Mutating a minibinder against an actinomycete polyketide cyclase

The target is a polyketide cyclase from Actinomycetes: MTHVFDRVAEGKREESVQYSFEGVVVIEAHRDTSASASEVWSVLANGWLYPSWVVGATRMRAVSADWPAVGSRLHHSVGSWPALIDDSTEVLFAEENRELRLLAQVSPTKAVVRLRLEPRESGCHLEMSEAAASAPLTWVPRIAQDLAVLPRNLECLRRLSFLAERNTKP

The starting minibinder is: PNPLAVILIRQGGDFAINRLREIAEAHPGEREEIARLIEDFRRAFERYAGGAPYPQVVSAHLKMARYWARY

In silico complex, binder last:
Amino acid sequence: MTHVFDRVAEGKREESVQYSFEGVVVIEAHRDTSASASEVWSVLANGWLYPSWVVGATRMRAVSADWPAVGSRLHHSVGSWPALIDDSTEVLFAEENRELRLLAQVSPTKAVVRLRLEPRESGCHLEMSEAAASAPLTWVPRIAQDLAVLPRNLECLRRLSFLAERNTKP
Amino acid sequence: PNPLAVILIRQGGDFAINRLREIAEAHPGEREEIARLIEDFRRAFERYAGGAPYPQVVSAHLKMARYWARY
Repeated sequence: MTHVFDRVAEGKREESVQYSFEGVVVIEAHRDTSASASEVWSVLANGWLYPSWVVGATRMRAVSADWPAVGSRLHHSVGSWPALIDDSTEVLFAEENRELRLLAQVSPTKAVVRLRLEPRESGCHLEMSEAAASAPLTWVPRIAQDLAVLPRNLECLRRLSFLAERNTKP
Repeated sequence: PNPLAVILIRQGGDFAINRLREIAEAHPGEREEIARLIEDFRRAFERYAGGAPYPQVVSAHLKMARYWARY
């Protein structure tokens, strides 16, 4: 059975409370932004901006014309020269202004990245999580995976917020 | 503990440590608190790698990440 990203109880205390949900403890990156959900989505929908907010992505090589439609792809490089690896990212699910799920392929591994946008009275709330989608990393306890990516995903959300806020400044 | 988990937790912690060091250079008044956060993580990580359960290393990791995320 494949683990699926699920939303766990929200809005709790700052510390990530360890609890079971289908046997999985989940820690996610969260950030509030003054940009609306549609303003954040406009950044996500511009695939050429991917390396501007995704930590570790360096060069865009191609973006599907229909990005971010389900099945569309980005082609980018990951790493540092001379250890650059050419990888692609595919959309698994897209609900405009609400949620984007991506299959990120960093050879030889895969991960599912989930971004959720929760509209607020002013701005929106961002959530980001990432879990391994291929062995051997799927054998690692989820809490260790979550800790590995949490600081990077917080930085991704910070960059995404700033891009969305900057693009909407009148 | 799971050897891959040890590697992954170390990698996430190193990212946060590197970011905190950049903050300390830009904000000298934060140096002492940043040093405590880093040392607390390193101590908790040593215990975890030596067999301690998750809660201490998780708490120390999250404190670094949340401190850094403020900037």

However plausible they look, the structures and binding effects described here are all computed predictions, not measurements.

The first variant has methionine in place of Leu4, valine in place of Leu8 and leucine in place of Tyr54. Computed against the starting design, the outcome is negative for binding. In the binder's first helix, Met4 keeps the target's Pro136 and Val140 and adds Leu137, while Val8 trades Val140 for Ala144. In the third helix, Leu54 holds the target's Ile143 but loses Pro141. The two smaller side chains may give up more than methionine gains, and the starting design remains the running best.

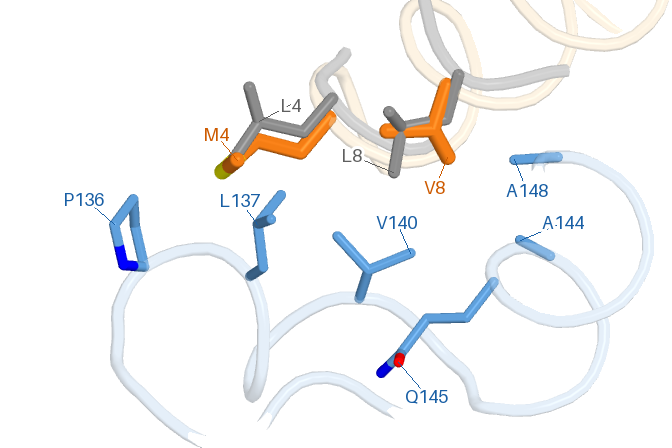
Valine in place of Leu8 and methionine in place of Leu4 near target Pro136, Leu137, Val140 and Ala144, with old side chains gray, new ones orange and target residues blue. In every panel, a dashed line is a polar contact in that particular model; only those that persist from model to model count as bonds in the text.

With phenylalanine in place of Leu4 and valine in place of Phe15, predicted affinity is diminished versus the running best. The Phe15 ring spans the target's Val55, Pro151, Arg152 and Glu155, whereas valine reaches only Pro151. Phe4, though larger than leucine, loses the target's Pro136. Both mutations are hydrophobic, so shape and reach appear to matter too.

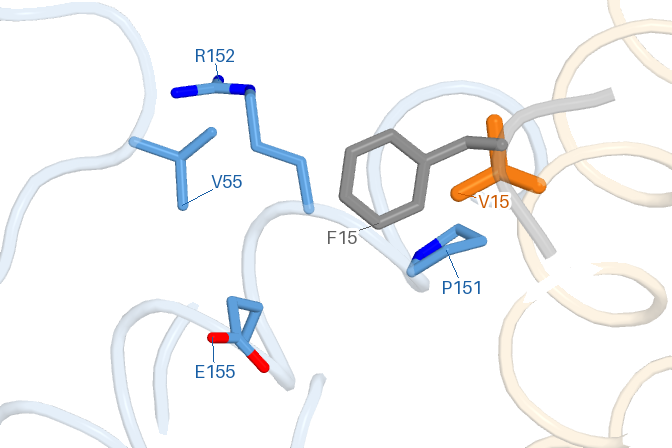
Valine in place of Phe15, beside target Val55, Pro151, Arg152 and Glu155.

It would seem that leucine in place of Ala5, tryptophan in place of Phe15 and histidine in place of Arg66 leave predicted affinity far lower. The binder cannot be placed reliably, so only the old contacts offer clues. Ala5 grazes the target's Val140, Pro141 and Ala144, and extra bulk there or at position 15 may not fit. Histidine would probably also forfeit Arg66's salt bridge to the target's Glu14.

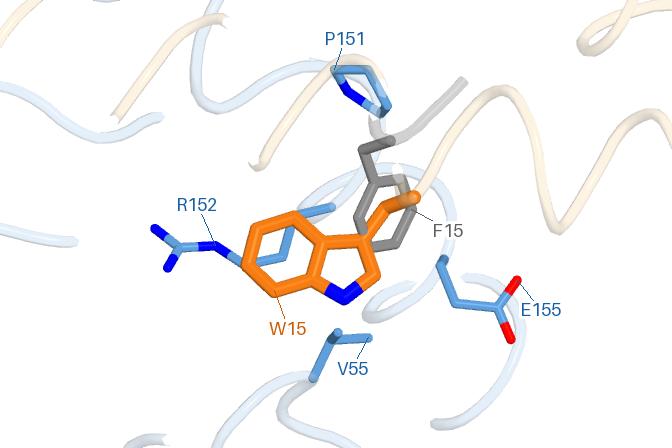
Tryptophan in place of Phe15, with target Val55, Pro151, Arg152 and Glu155.

Tryptophan in place of Ala5 with glutamate in place of Phe15 computes as strongly negative for binding. Again no trustworthy bound arrangement emerges. An indole could crowd the target near Pro141, and a carboxylate is a poor substitute for a ring lying against the target's Val55 and Pro151, even with Arg152 nearby.

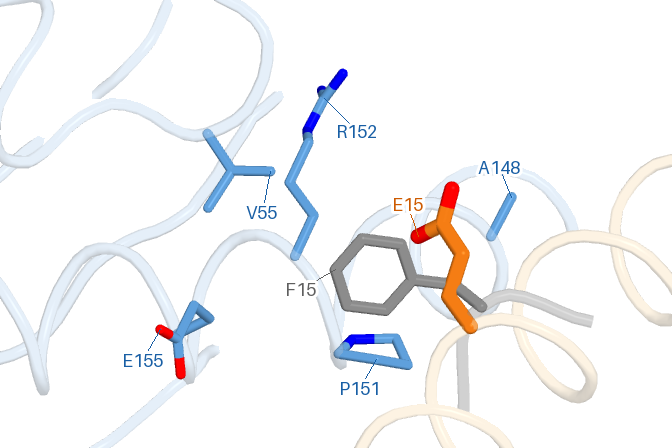
Glutamate in place of Phe15, with target Val55, Pro151, Arg152 and Glu155.

With phenylalanine in place of both His61 and Tyr71, predicted affinity improves over the running best. His61, in the third helix, rests against the target's Leu147 and Pro151 and hydrogen-bonds to the Leu147 backbone. Phe61 gives up that bond but keeps the packing, and elsewhere Leu8 gains the target's Leu137. Position 71 only brushes the target's Arg158 before and after, so the likelier explanation is that a nonpolar ring at 61 suits its nonpolar neighbours. Both mutations are carried forward.

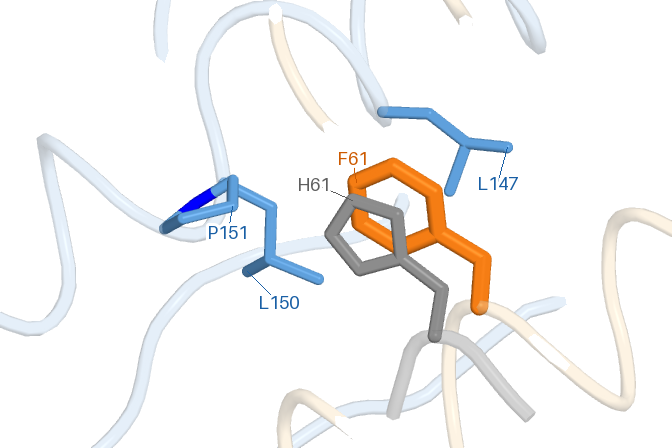
Phenylalanine in place of His61, beside target Leu147, Leu150 and Pro151.

Isoleucine in place of Leu4, with tryptophan in place of both Leu8 and Ala16, appears to leave modelled affinity much lower. There is no dependable complex to inspect. In the running best, Leu8 sits among the target's Leu137, Val140 and Ala148, and Ala16 lies directly against Pro151, so bulky indoles might hold the first helix off the surface.

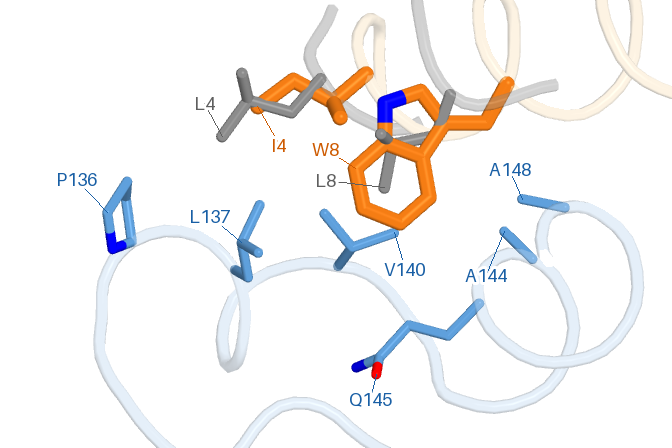
Tryptophan in place of Leu8 and isoleucine in place of Leu4, with target Pro136, Leu137, Val140 and Ala148.

For asparagine in place of Gly12 and leucine in place of Phe71, the computed outcome is strongly negative for binding. The binder's position is again uncertain. Gly12 passes close to the target's Leu147, Ala148 and Pro151, where a polar side chain may find neither room nor a partner. That seems the likelier problem, although the terminal mutation cannot be excluded.

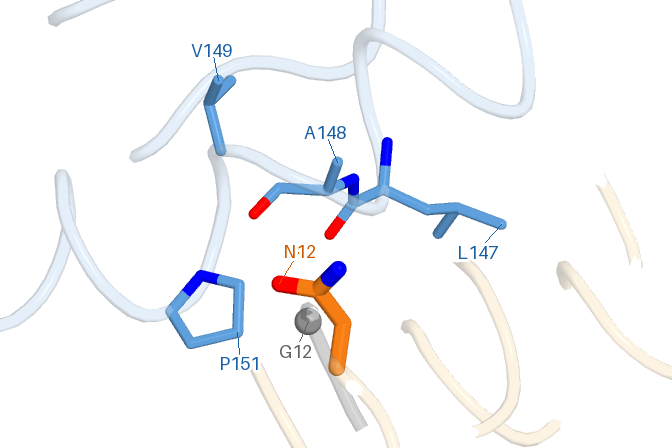
Asparagine in place of Gly12, with target Leu147, Ala148 and Pro151.

With alanine in place of Leu4, isoleucine in place of Phe15 and tyrosine in place of Ala69, predicted affinity falls below the running best. Where Ala69 made only glancing contact, tyrosine lies against the target's Arg31 and Leu154 and hydrogen-bonds to its His30 backbone. But Ala4 hardly reaches the target's Val140, and Ile15 keeps Pro151 while losing Val55 and Arg152. The losses along the first helix apparently outweigh the new contacts.

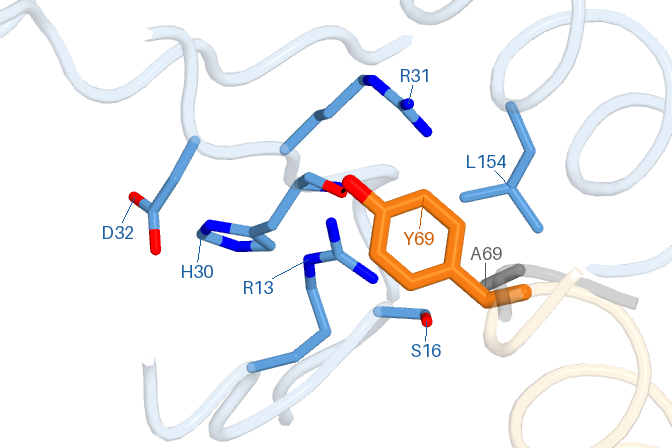
Tyrosine in place of Ala69, near target His30, Arg31 and Leu154.

It would seem that lysine in place of Ile7, tyrosine in place of Phe41 and glutamate in place of Tyr54 leave predicted affinity higher. None of the old residues, by now including Tyr54, touches the target consistently, and of the new ones only Glu54 skims its Ile143. The target's Leu137 switches from binder Leu8 to Leu4. These contacts do not explain the gain, though greater polarity may suit positions outside the interface. All three mutations join the running best.

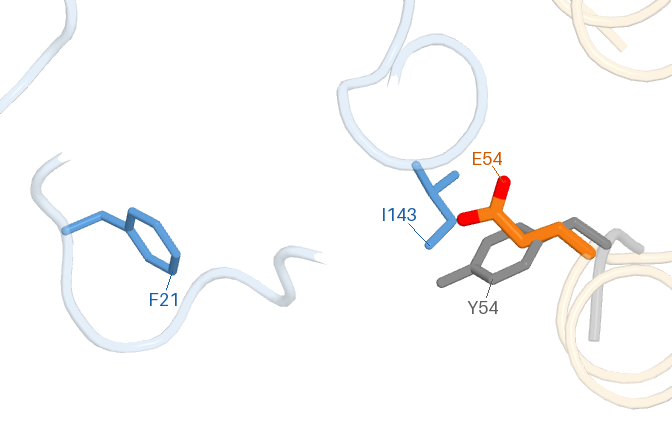
Glutamate in place of Tyr54, near target Phe21 and Ile143.

Computed against this running best, glutamine in place of Phe61 with aspartate in place of Arg66 is strongly negative for binding. Gln61 retains the target's Leu147 but loses Pro151, and the binder's Leu62 comes away from target Ile27. Position 66 now has no persistent contact with either side chain. This points to the missing ring at 61, although the charge reversal could contribute.

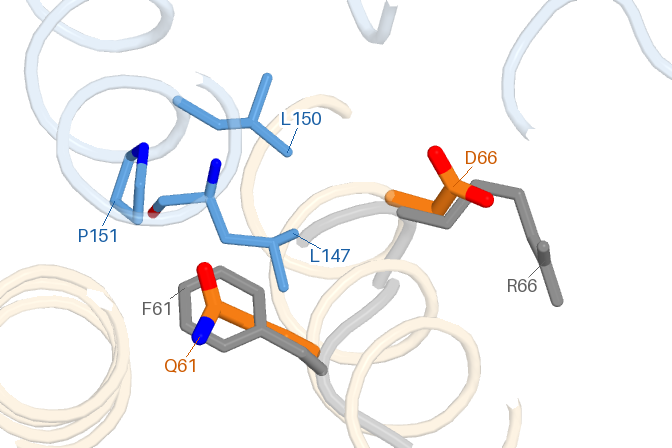
The variant with glutamine in place of Phe61 and aspartate in place of Arg66, showing target Leu147, Leu150 and Pro151.

With tryptophan in place of Leu8 and glutamate in place of Ile9, expected affinity is greatly diminished. The binder shifts on the target, and Trp8 leaves target Val140 and Ala148 for Val106 and Leu137. Glu9 meets the target's Ala144 and Leu147, as isoleucine did, and adds Ala148. Pressing a charge against these nonpolar residues probably strips it of water with little in return.

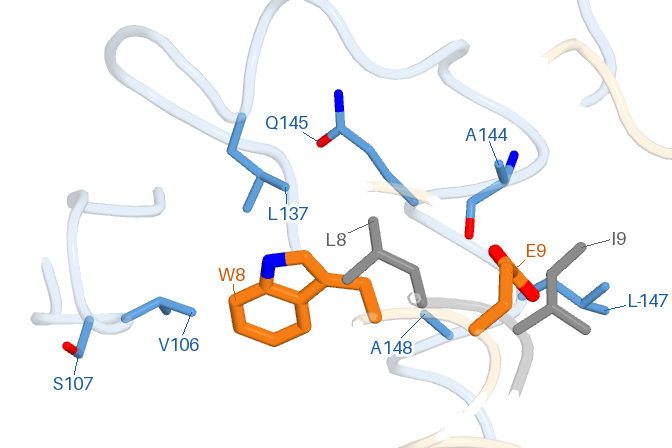
Tryptophan in place of Leu8 and glutamate in place of Ile9, near target Val106, Leu137, Ala144 and Leu147.

Tryptophan in place of Ala16 and glutamate in place of Ala69 seem to leave predicted affinity far lower. Each gains contacts: Trp16 reaches the target's Leu154 as well as Pro151, and Glu69 hydrogen-bonds to the side chain and backbone of target Ser16. Meanwhile, the binder's Phe15 loses target Val55 and Arg152. The indole may be displacing its neighbour, a cost that the new hydrogen bonds apparently do not repay.

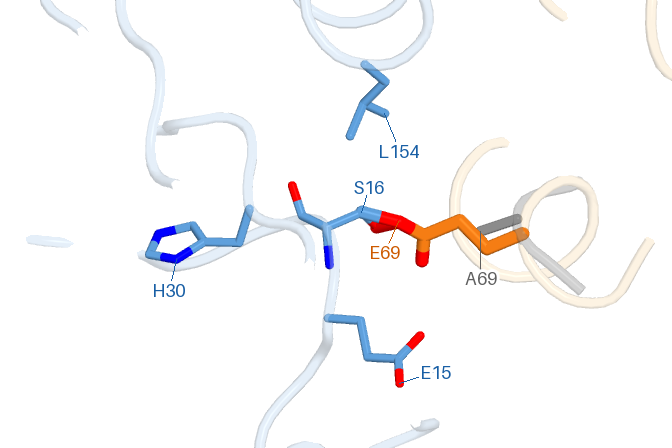
Glutamate in place of Ala69 near target Ser16, His30 and Leu154, with the old binder overlaid on the new pose.

For tyrosine in place of Leu4, proline in place of Ala5 and leucine in place of Phe61, the computed effect on binding is strongly negative. Tyr4 keeps the target's Val140 but loses Pro136 and Leu137. Pro5 meets the target's Pro141 but may strain the start of the binder's helix. Leu61 has the same target partners as phenylalanine, yet binder Leu62 again loses target Ile27. Any of the three could contribute.

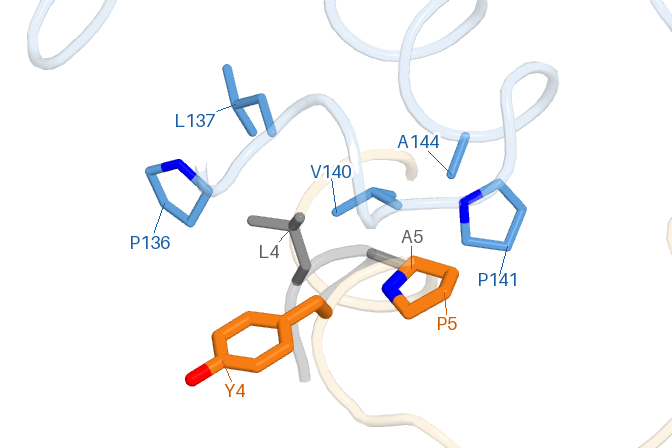
Tyrosine in place of Leu4 and proline in place of Ala5, near target Pro136, Leu137, Val140 and Pro141.

With glutamate in place of Pro55 and methionine in place of Trp68, predicted affinity is greatly improved over the running best. Met68 keeps the target's Pro151 and Leu154 while dropping Glu155, and Leu8 regains target Leu137. Binder position 55 makes no lasting contact before or after. Flexible methionine may fit the nonpolar patch more comfortably, and removing proline may steady the third helix, but the contacts alone do not account for so large a gain. Both mutations are kept.

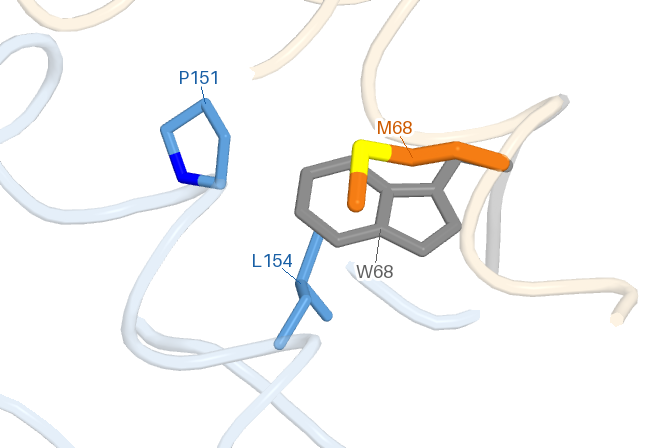
Methionine in place of Trp68 beside target Pro151 and Leu154, with the old binder overlaid on the new pose.

It would seem that threonine in place of Ala16 and leucine in place of Ala65 leave modelled affinity lower. Leu65 extends alanine's contact with the target's Leu150 to Pro151 and Leu154. However, Thr16 only grazes Pro151, binder Ile9 loses target Leu147, and binder Ala69 loses Leu154. The larger side chains may be acting as spacers between closely fitted surfaces, and neither is retained.

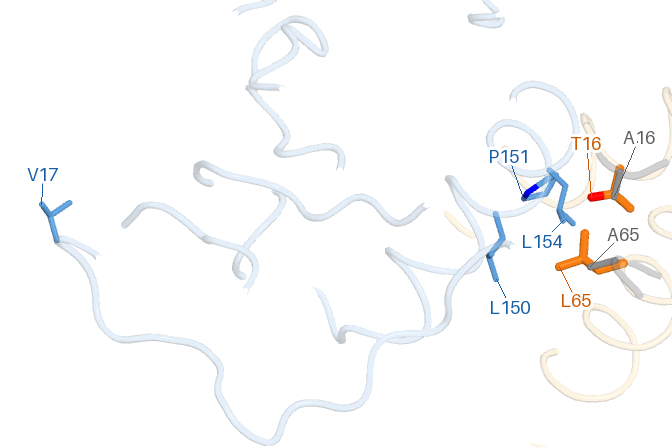
Leucine in place of Ala65 and threonine in place of Ala16, near target Leu150, Pro151 and Leu154.

The best design overall carries Lys7, Tyr41, Glu54, Glu55, Phe61, Met68 and Phe71, and is predicted to bind far better than the start, through a confidently modelled interface. Its sequence is: PNPLAVKLIRQGGDFAINRLREIAEAHPGEREEIARLIEDYRRAFERYAGGAPEEQVVSAFLKMARYMARF

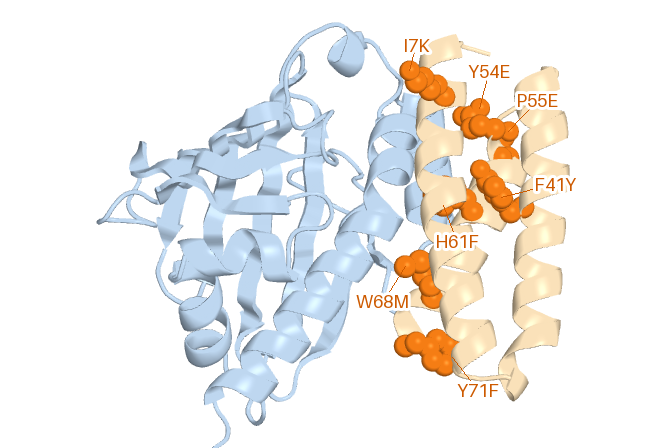
The final complex, with the target pale blue, the binder pale orange and side chains that differ from the start as orange spheres.

For this target, the predictions favor a close hydrophobic fit from Leu137 to Leu154, centred on Leu147 and Pro151. Because mutations always came in groups, each positional preference is an inference. On the binder's first helix, aliphatic Leu4, Leu8 and Ile9 cover the target from Leu137 to Ala148, and Phe15 bridges its Val55 and Pro151; every variant that replaces any of them fares worse. On the third helix, the predictions favor phenylalanine at 61 and methionine at 68, supported by Val58 against target Ile143 and Leu62 against target Ile27.

They also favor small residues at binder positions 5, 12, 16, 65 and 69, and accommodate polar or charged ones at 7, 41, 54 and 55, outside the main contact. They argue against shortening Phe15, putting large aromatics at 4 or 8, introducing polar or charged groups at 9, 15 or 61, and adding contacts at the expense of the existing hydrophobic packing.